Ranking minibinder variants against cysteine synthase

Our target is cysteine synthase: MIYNGILELIGKTPILKLNNLVSDDNMAAVYVKLEKFNPGGSVKDRAALGMIEKAEKEGLLKKGSIIVEPTSGNTGIGLALIGKLKGYKVIIVMPETMSKERRDLIKAYGAELVLTDGSKGMKGAIEKAVEIAIGDEYFIPQQFENYANPEKHYETTAEEIYKDIPDLDAIVAGVGTGGTLVGISKNLKNKNVQIKTVAVEPFSSPILSGGKPGAHKIQGIGAGFIPGIYDEKYIDEVLKVKDEDALKITKDVAQIEGVLVGISSGAAIYGAIEIAKKLGKGKKVLAIAPDGGEKYISMGIYD

Our starting design is a minibinder of 73 residues: SDEEKLELLRILAKMNEEEANEFFQKLIEENPGGLPKILNIMEEFVQKGEVSFDDFTDEFWKAFIFFSGYAFD

Computed backbone of the complex, before any changes:
């Protein structure tokens, strides 16, 4: 299969059946959608593309525009990759306390990196981005994330799932902003697909379940608020997942299934296994795995 | 209008943590595109010199960063 450039490889991510962790014939089959196979290494490539495309359609990005983005993670990598390839100059602004790996990736994609005072956190990065972005040629795309992200998942991720597993019984995803799960659920329910949609949140910060925010180790989920795009009409169940269970599954998936995934992926997979036990034989459950595990190795969670 | 936008920013700038959390929660629930518009309004009036980023409380900034998604990248 030949693709016409790297942007065509955004999305179209593989689904892996877990044959070894889930070998009990009395359980539903468990599948994992591996968003680590996006070119930038995470599901955020879809969001970055969606935000850029939205801005292009609205006339906010045009030939000669400069993308300026305050970010601390995967969205910055995606914007560096996609923005550069679309012919934009890309300036990523982040606190100096961010990992060397993220900084090196941004530079490797040809984006300019601006570091800000670590003590000011993301506020400092946002302030600096606004200071840089004086003039009509500048654009700050992450201001679109709250609605461009779910639209992109509606348009791409959901269609991929429907094509690959048209008889899917349940989908399980961790919730940061909720855009991934809501976008998928909205599409599939509009197709009259009978699907159970399950949100995963940290046990120690169970905001979606009506509890209070708290400390947890599952990076990328547990927003501590109920986002407006998180419409309970599209979410059938919320599971609380403990840090230790997410970490154990993350480790087990690497060792037993041969795929290195991030901690939030482990939380979603744990939730999918629990749903598979409830649904039983003949059913199909899909977990969304947002990123790979390579950036977490230094934390020792795979030991 | 510019007058309405500036009045909105003055209200937002004085919010405590609970007021900011409730405001952003309601905004996102009722108008998902509203958060990007608030950032755009802040940019416009900061660049005009009519508002400073330091006019907003630390509690506002914590809520804004949290609800905007910048914290969960």
């Amino acid at each position: 299969m030949i693709y016409n450039g790297i942007l065509e490889l955004i999305g179209k991510t593989p689904i892996l059946k877990l044959n070894n962790l889930v070998s009990d014939d009395n359980m539903a089959a468990v599948y994992v959608k591996l968003e680590k196979f996006n070119p930038g290494g995470s599901v955020k490539d879809r969001a970055a593309l969606g935000m850029i495309e939205k801005a292009e359609k609205e006339g906010l990005l045009k030939k000669g525009s400069i993308i300026v983005e305050p970010t601390s993670g995967n969205t910055g990598i995606g914007l560096a990759l996609i923005g550069k390839l679309k012919g934009y100059k890309v300036i990523i602004v982040m606190p100096e306390t961010m990992s060397k790996e993220r900084r090196d990736l941004i530079k490797a994609y040809g984006a300019e990196l601006v570091l800000t005072d670590g003590s000011k956190g993301m506020k400092g990065a946002i302030e600096k981005a606004v200071e840089i972005a004086i003039g009509d040629e500048y654009f700050i795309p992450q201001q679109f994330e709250n609605y461009a992200n779910p639209e992109k998942h509606y348009e791409t991720t959901a269609e991929e799932i429907y094509k690959d597993i048209p008889d899917l019984d349940a989908i399980v995803a961790g919730v940061g902003t909720g855009g991934t799960l809501v976008g998928i659920s909205k599409n599939l329910k509009n197709k009259n697909v009978q699907i159970k949609t399950v949100a995963v949140e940290p046990f120690s910060s169970p905001i979606l379940s009506g509890g209070k925010p708290g400390a947890h180790k599952i990076q990328g989920i547990g927003a501590g608020f109920i986002p407006g795009i998180y419409d309970e009409k599209y979410i059938d169940e919320v599971l609380k997942v403990k840090d230790e269970d997410a970490l154990k599954i993350t480790k087990d998936v690497a060792q037993i299934e041969g795929v290195l995934v991030g901690i939030s992926s482990g939380a979603a997979i744990y939730g999918a296994i629990e749903i598979a036990k409830k649904l039983g034989k003949g059913k199909k459950v899909l977990a969304i795995a947002p990123d790979g595990g390579e950036k977490y190795i230094s934390m020792g969670i795979y030991d | 209008s510019d007058e309405e936008k500036l009045e909105l920013l003055r209200i937002l700038a004085k919010m405590n943590e609970e007021e900011a959390n409730e405001f952003f929660q309601k905004l996102i629930e009722e108008n998902p595109g509203g958060l990007p518009k608030i950032l755009n309004i802040m940019e416009e009036f900061v660049q005009k010199g009519e508002v400073s980023f330091d006019d907003f409380t630390d509690e506002f900034w914590k809520a804004f960063i949290f609800f905007s998604g910048y914290a969960f990248d």

Every structure and binding outcome here is a computational prediction, and none comes from an assay.

We begin with the binder mutations P36→A + I65→Q, in the third and fourth helices. The starting design, our parent for now, cannot be placed reliably on the target, so we cannot say what either residue touches. This candidate is predicted to bind worse. Its placement is also uncertain, which leaves us no contacts to explain the drop.

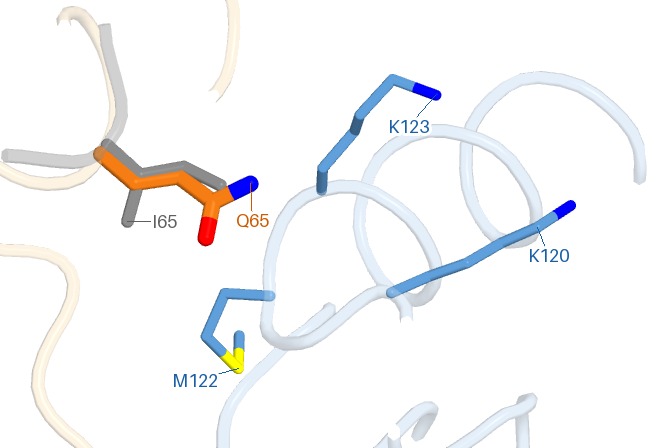
I65→Q near target K120, M122 and K123, with the old binder laid onto the new pose, the old side chain gray, the new one orange and target residues blue. In every panel, a dashed line is a polar contact in that particular model; the text counts only contacts that most of the models share.

Next, in the same two helices, comes Q47→V + F67→V, again without trustworthy contacts for the old residues. Predicted binding is about the same. The model does now set V47 against target I134 and V67 against target F225, but these nonpolar contacts bring no clear advantage, and we keep the parent.

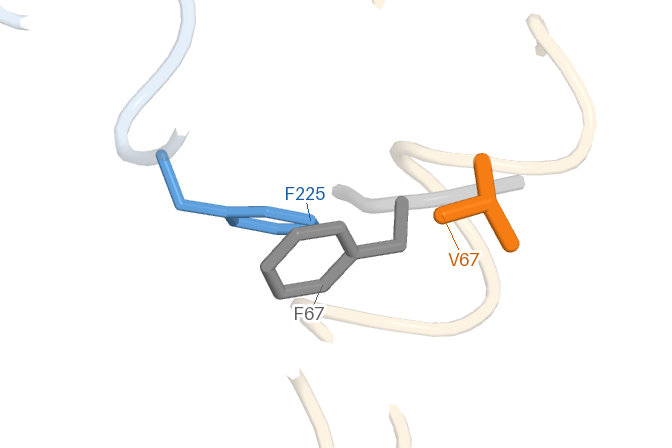
F67→V beside target F225.

In the binder's tail, Y70→E + F72→S replaces two aromatic residues, whose partners we cannot assign, with an acid and a small alcohol. The candidate is expected to be a weaker binder. It has no dependable pose, so we can only suspect that the tail needs its rings for packing.

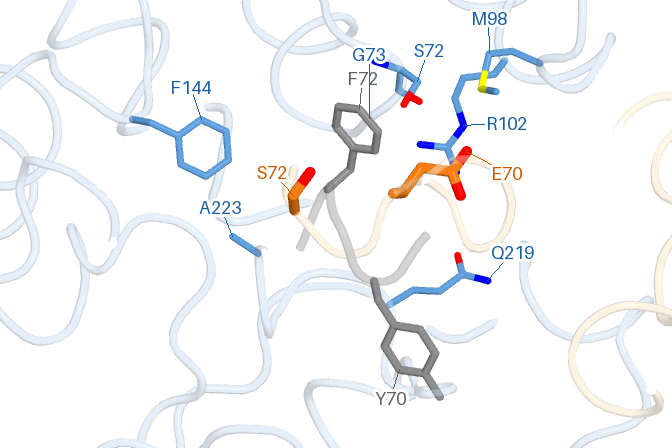
Y70→E + F72→S, with the old binder laid onto the new pose, among target S72, G73, M98, R102, F144, Q219 and A223.

Now take E29→K + F67→H, which reverses a charge in the second helix and puts a smaller, more polar ring in the fourth. The old contacts are still unknown. This candidate ranks higher and becomes the parent. K29 grazes target G228, while H67 rests on target P227. Histidine may suit this loop because it offers proline a flat face while tolerating polar surroundings, though we cannot divide the credit between the mutations.

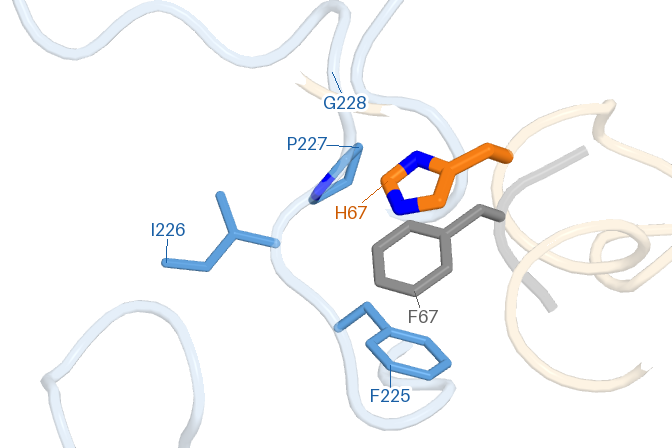
F67→H alongside target F225, I226, P227 and G228.

Staying in the fourth helix, A63→V enlarges a side chain that lies against target F225. Predicted binding is stronger, and we carry the valine forward. V63 meets the same ring, and elsewhere binder P36 gains contact with target F144. This mutation stands alone, so it earns the credit. Its extra methyl groups probably cover the aromatic surface more fully.

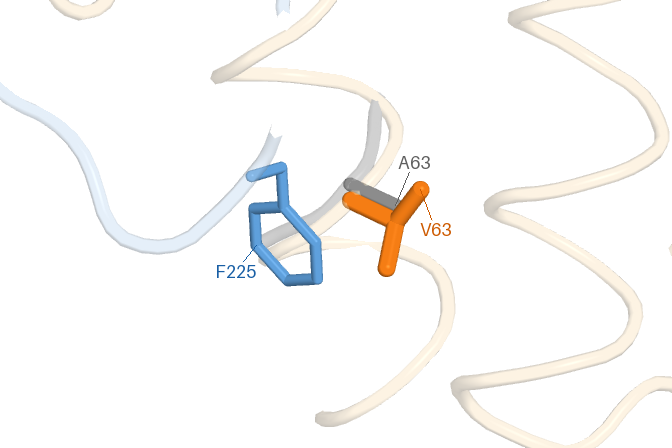
A63→V next to target F225.

Along the second helix we try E17→Q + N21→M + K29→Q. In the parent, E17 and N21 both lean on target F225, and K29 on target G228. The candidate is predicted to bind far worse. Q17 and M21 still reach F225, and Q29 hydrogen bonds to the backbone of G228, so the contacts do not explain the fall. The lost charges may matter.

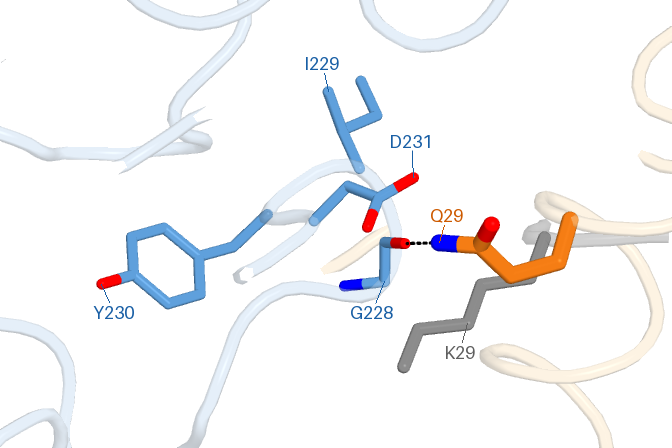
K29→Q with target G228, I229, Y230 and D231.

Consider E17→L + Q47→I + D54→Q. E17 touches target F225. Q47 hydrogen bonds to the backbone of target V130 and A133 while packing against V130 and I134. D54, in a binder loop, forms a salt bridge with target K123 but sits near the like charge of target E127. This combination ranks lower. L17 keeps its partner, I47 retains only I134, and Q54 merely brushes K123 and E127. Binder I28 gains target N146, while P36 loses target Y147. The likely cost is the missing hydrogen bonds, the missing salt bridge, or both.

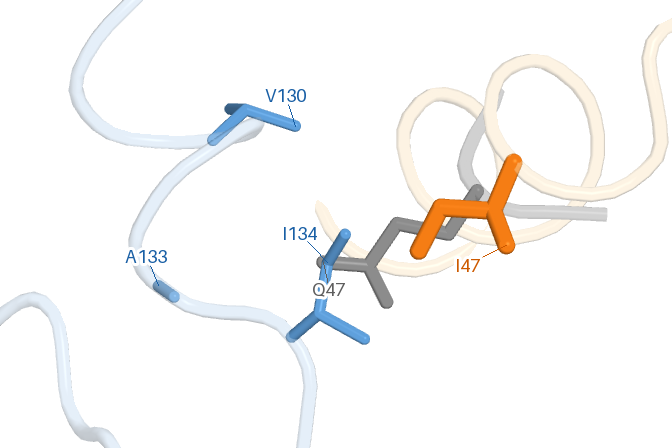
Q47→I facing target V130, A133 and I134.

What about F66→L? This fourth-helix phenylalanine nestles against the target loop at A223, F225, I226 and P227. Predicted binding is much weaker. Leucine reaches only F225, and binder F72 loses target G220, although I28 picks up target N146. Being hydrophobic is apparently not enough here: the loop seems to need a broad ring to span it.

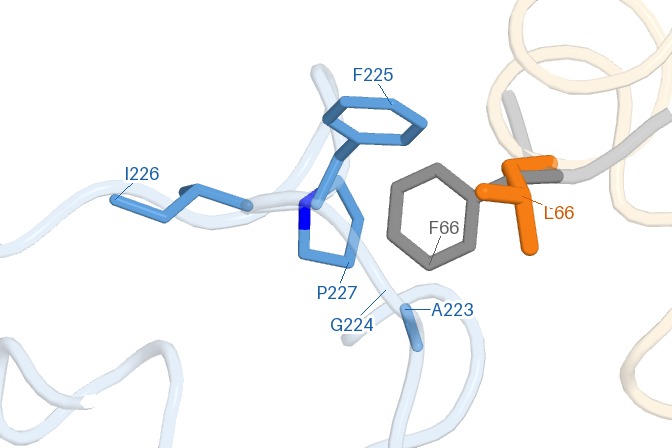
F66→L against target A223, G224, F225, I226 and P227.

With Q47→H we return to the glutamine that bonds to the backbone of target V130 and A133, where a target helix ends. The ranking is essentially unchanged, and the parent stays. Histidine keeps the bond to V130 and the packing on V130 and I134. Elsewhere, binder I28 and S68 gain target N146 and Q142, respectively, while F72 loses target G220. Histidine can donate a hydrogen bond, which plausibly lets it stand in for glutamine.

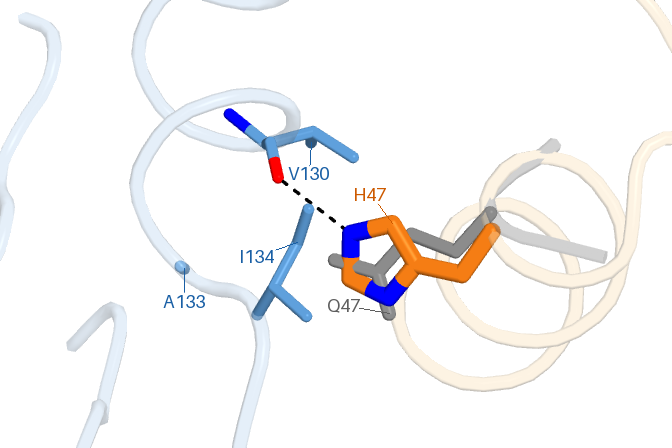
Q47→H with target V130, A133 and I134.

Then we have L39→F + Q47→K + V63→A. L39, in the third helix, touches target Q143, Q47 holds that same stretch of target backbone, and V63 covers target F225. The candidate ranks far lower and can no longer be placed with confidence. Undoing the helpful valine probably contributes, and lysine may fit poorly at 47, but we cannot separate the three effects.

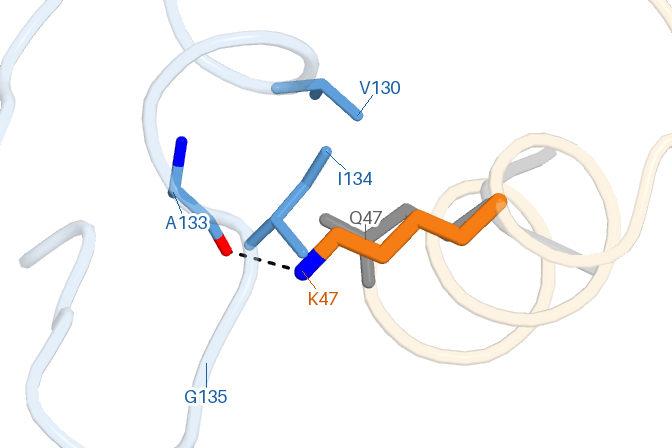
Q47→K near target V130, A133, I134 and G135.

The set L39→F + E43→K + K48→R lies wholly in the third helix. L39 contacts target Q143, E43 contacts target V130, and K48 has no consistent partner on the target. This candidate is expected to be a much stronger binder, and all three mutations pass into the parent. F39 spans target V130, I140 and Q143, K43 stays on V130, and R48 still lacks a steady contact. Binder V46 now reaches target V130, and F53 reaches target K123 and I126. Binder D54 is no longer close to target E127, and W61 leaves target I126. The larger ring at 39 may fill out this nonpolar patch, though the charge reversal at 43 could also help. Notice that F39 was in the previous candidate too: a group's result says little about each member.

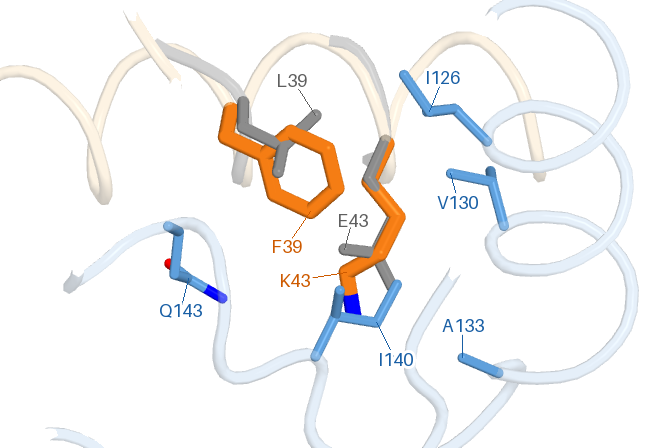
L39→F + E43→K with target I126, V130, A133, I140 and Q143.

From this parent comes P32→L + F39→V + Q47→F. The loop residue P32 just skims target Y147, F39 has the broad contact we just saw, and Q47 still bonds to target backbone. Predicted binding is far weaker. L32 settles on Y147 and K43 gains a bond to the backbone of target A133, but V39 keeps only target Q143 and F47 only target I134. The recent gains at V46 and F53 vanish, and D54 again approaches target E127. That fits a need for bulk at 39 and a suitable hydrogen bond donor at 47, without isolating either.

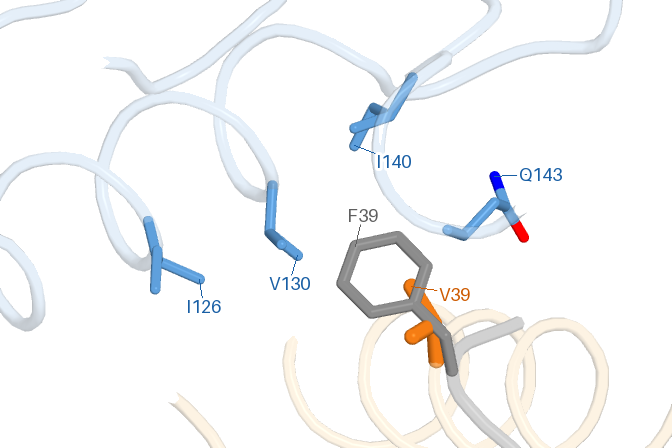
F39→V beside target I126, V130, I140 and Q143.

Now look at F53→H + H67→N. From its loop, F53 lies across target K123, I126, E127 and V130. H67 rests on target P227, and its backbone bonds to target N146. The candidate is predicted to bind much worse. With no reliable pose, we can only infer that a polar ring suits that helix face poorly, that position 67 misses its histidine, or both.

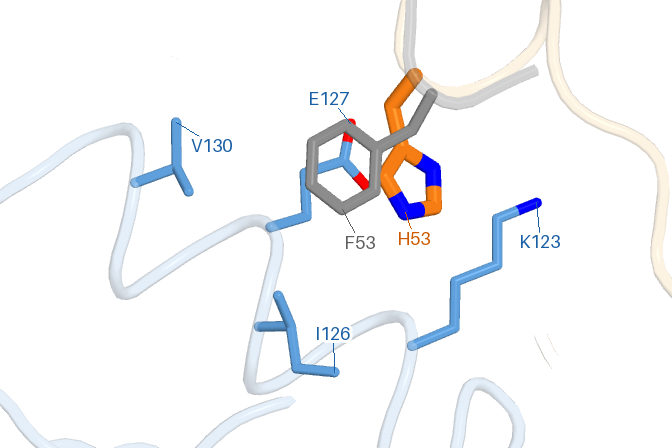
F53→H, with the variant laid onto the earlier design's pose, by target K123, I126, E127 and V130.

In H67→N + G69→H, the histidine on target P227 changes again, along with a tail glycine that lightly touches target Q142, E145 and T177. This candidate ranks lower. N67 trades its old contacts for a bond to the backbone of target G228. Binder H69 hydrogen bonds to target E69 and presses against target T75 and Q142, and binder I65 gains target I126. Added contacts need not pay: losing the ring on P227, or the flexibility of glycine, may cost more.

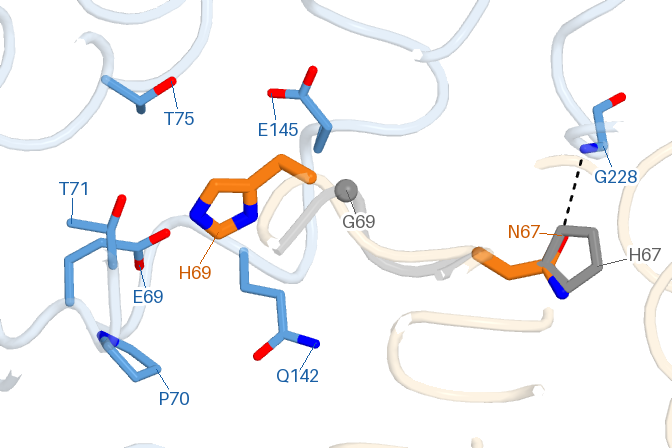
H67→N + G69→H among target E69, P70, T71, T75, Q142, E145 and G228.

The best design of the series therefore carries E29→K + L39→F + E43→K + K48→R + A63→V + F67→H. It is predicted to bind far better than the start, with a confidently modelled interface.

Here is its sequence: SDEEKLELLRILAKMNEEEANEFFQKLIKENPGGLPKIFNIMKEFVQRGEVSFDDFTDEFWKVFIFHSGYAFD

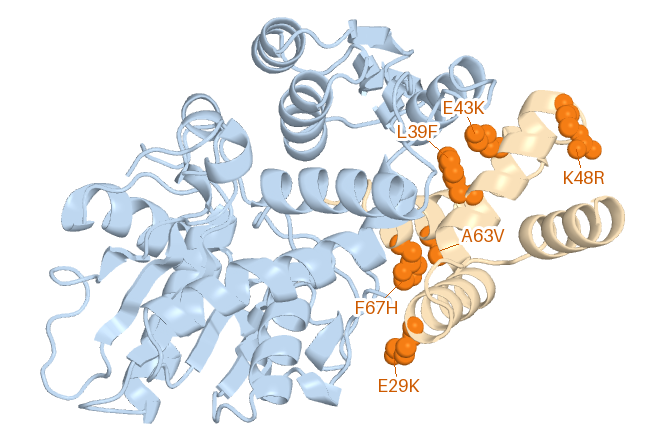
The whole final complex, with the target pale blue, the binder pale orange and the side chains that differ from the start as orange spheres.

So what does this target want? Around its loop from A223 to P227, the predictions favor well-fitted packing: phenylalanine over leucine at binder position 66 and valine over alanine at 63, each supported by a single mutation. With less direct support, they favor histidine at 67 and, on the target surface around I126, V130 and I140, phenylalanines at 39 and 53. Beside that patch they favor a hydrogen bond donor such as glutamine or histidine at 47, and an acid at 54 facing target K123. In the tail they favor keeping Y70, against target P70, M122, I126 and Q142, and F72, against the target loops around T177 and I221.

The predictions argue against shrinking those rings or making the nonpolar ones polar. More tentatively, since the mutations came in groups, they argue against a purely hydrophobic residue at 47, a bulky one at 69, and changing 17, 21 and 29 together.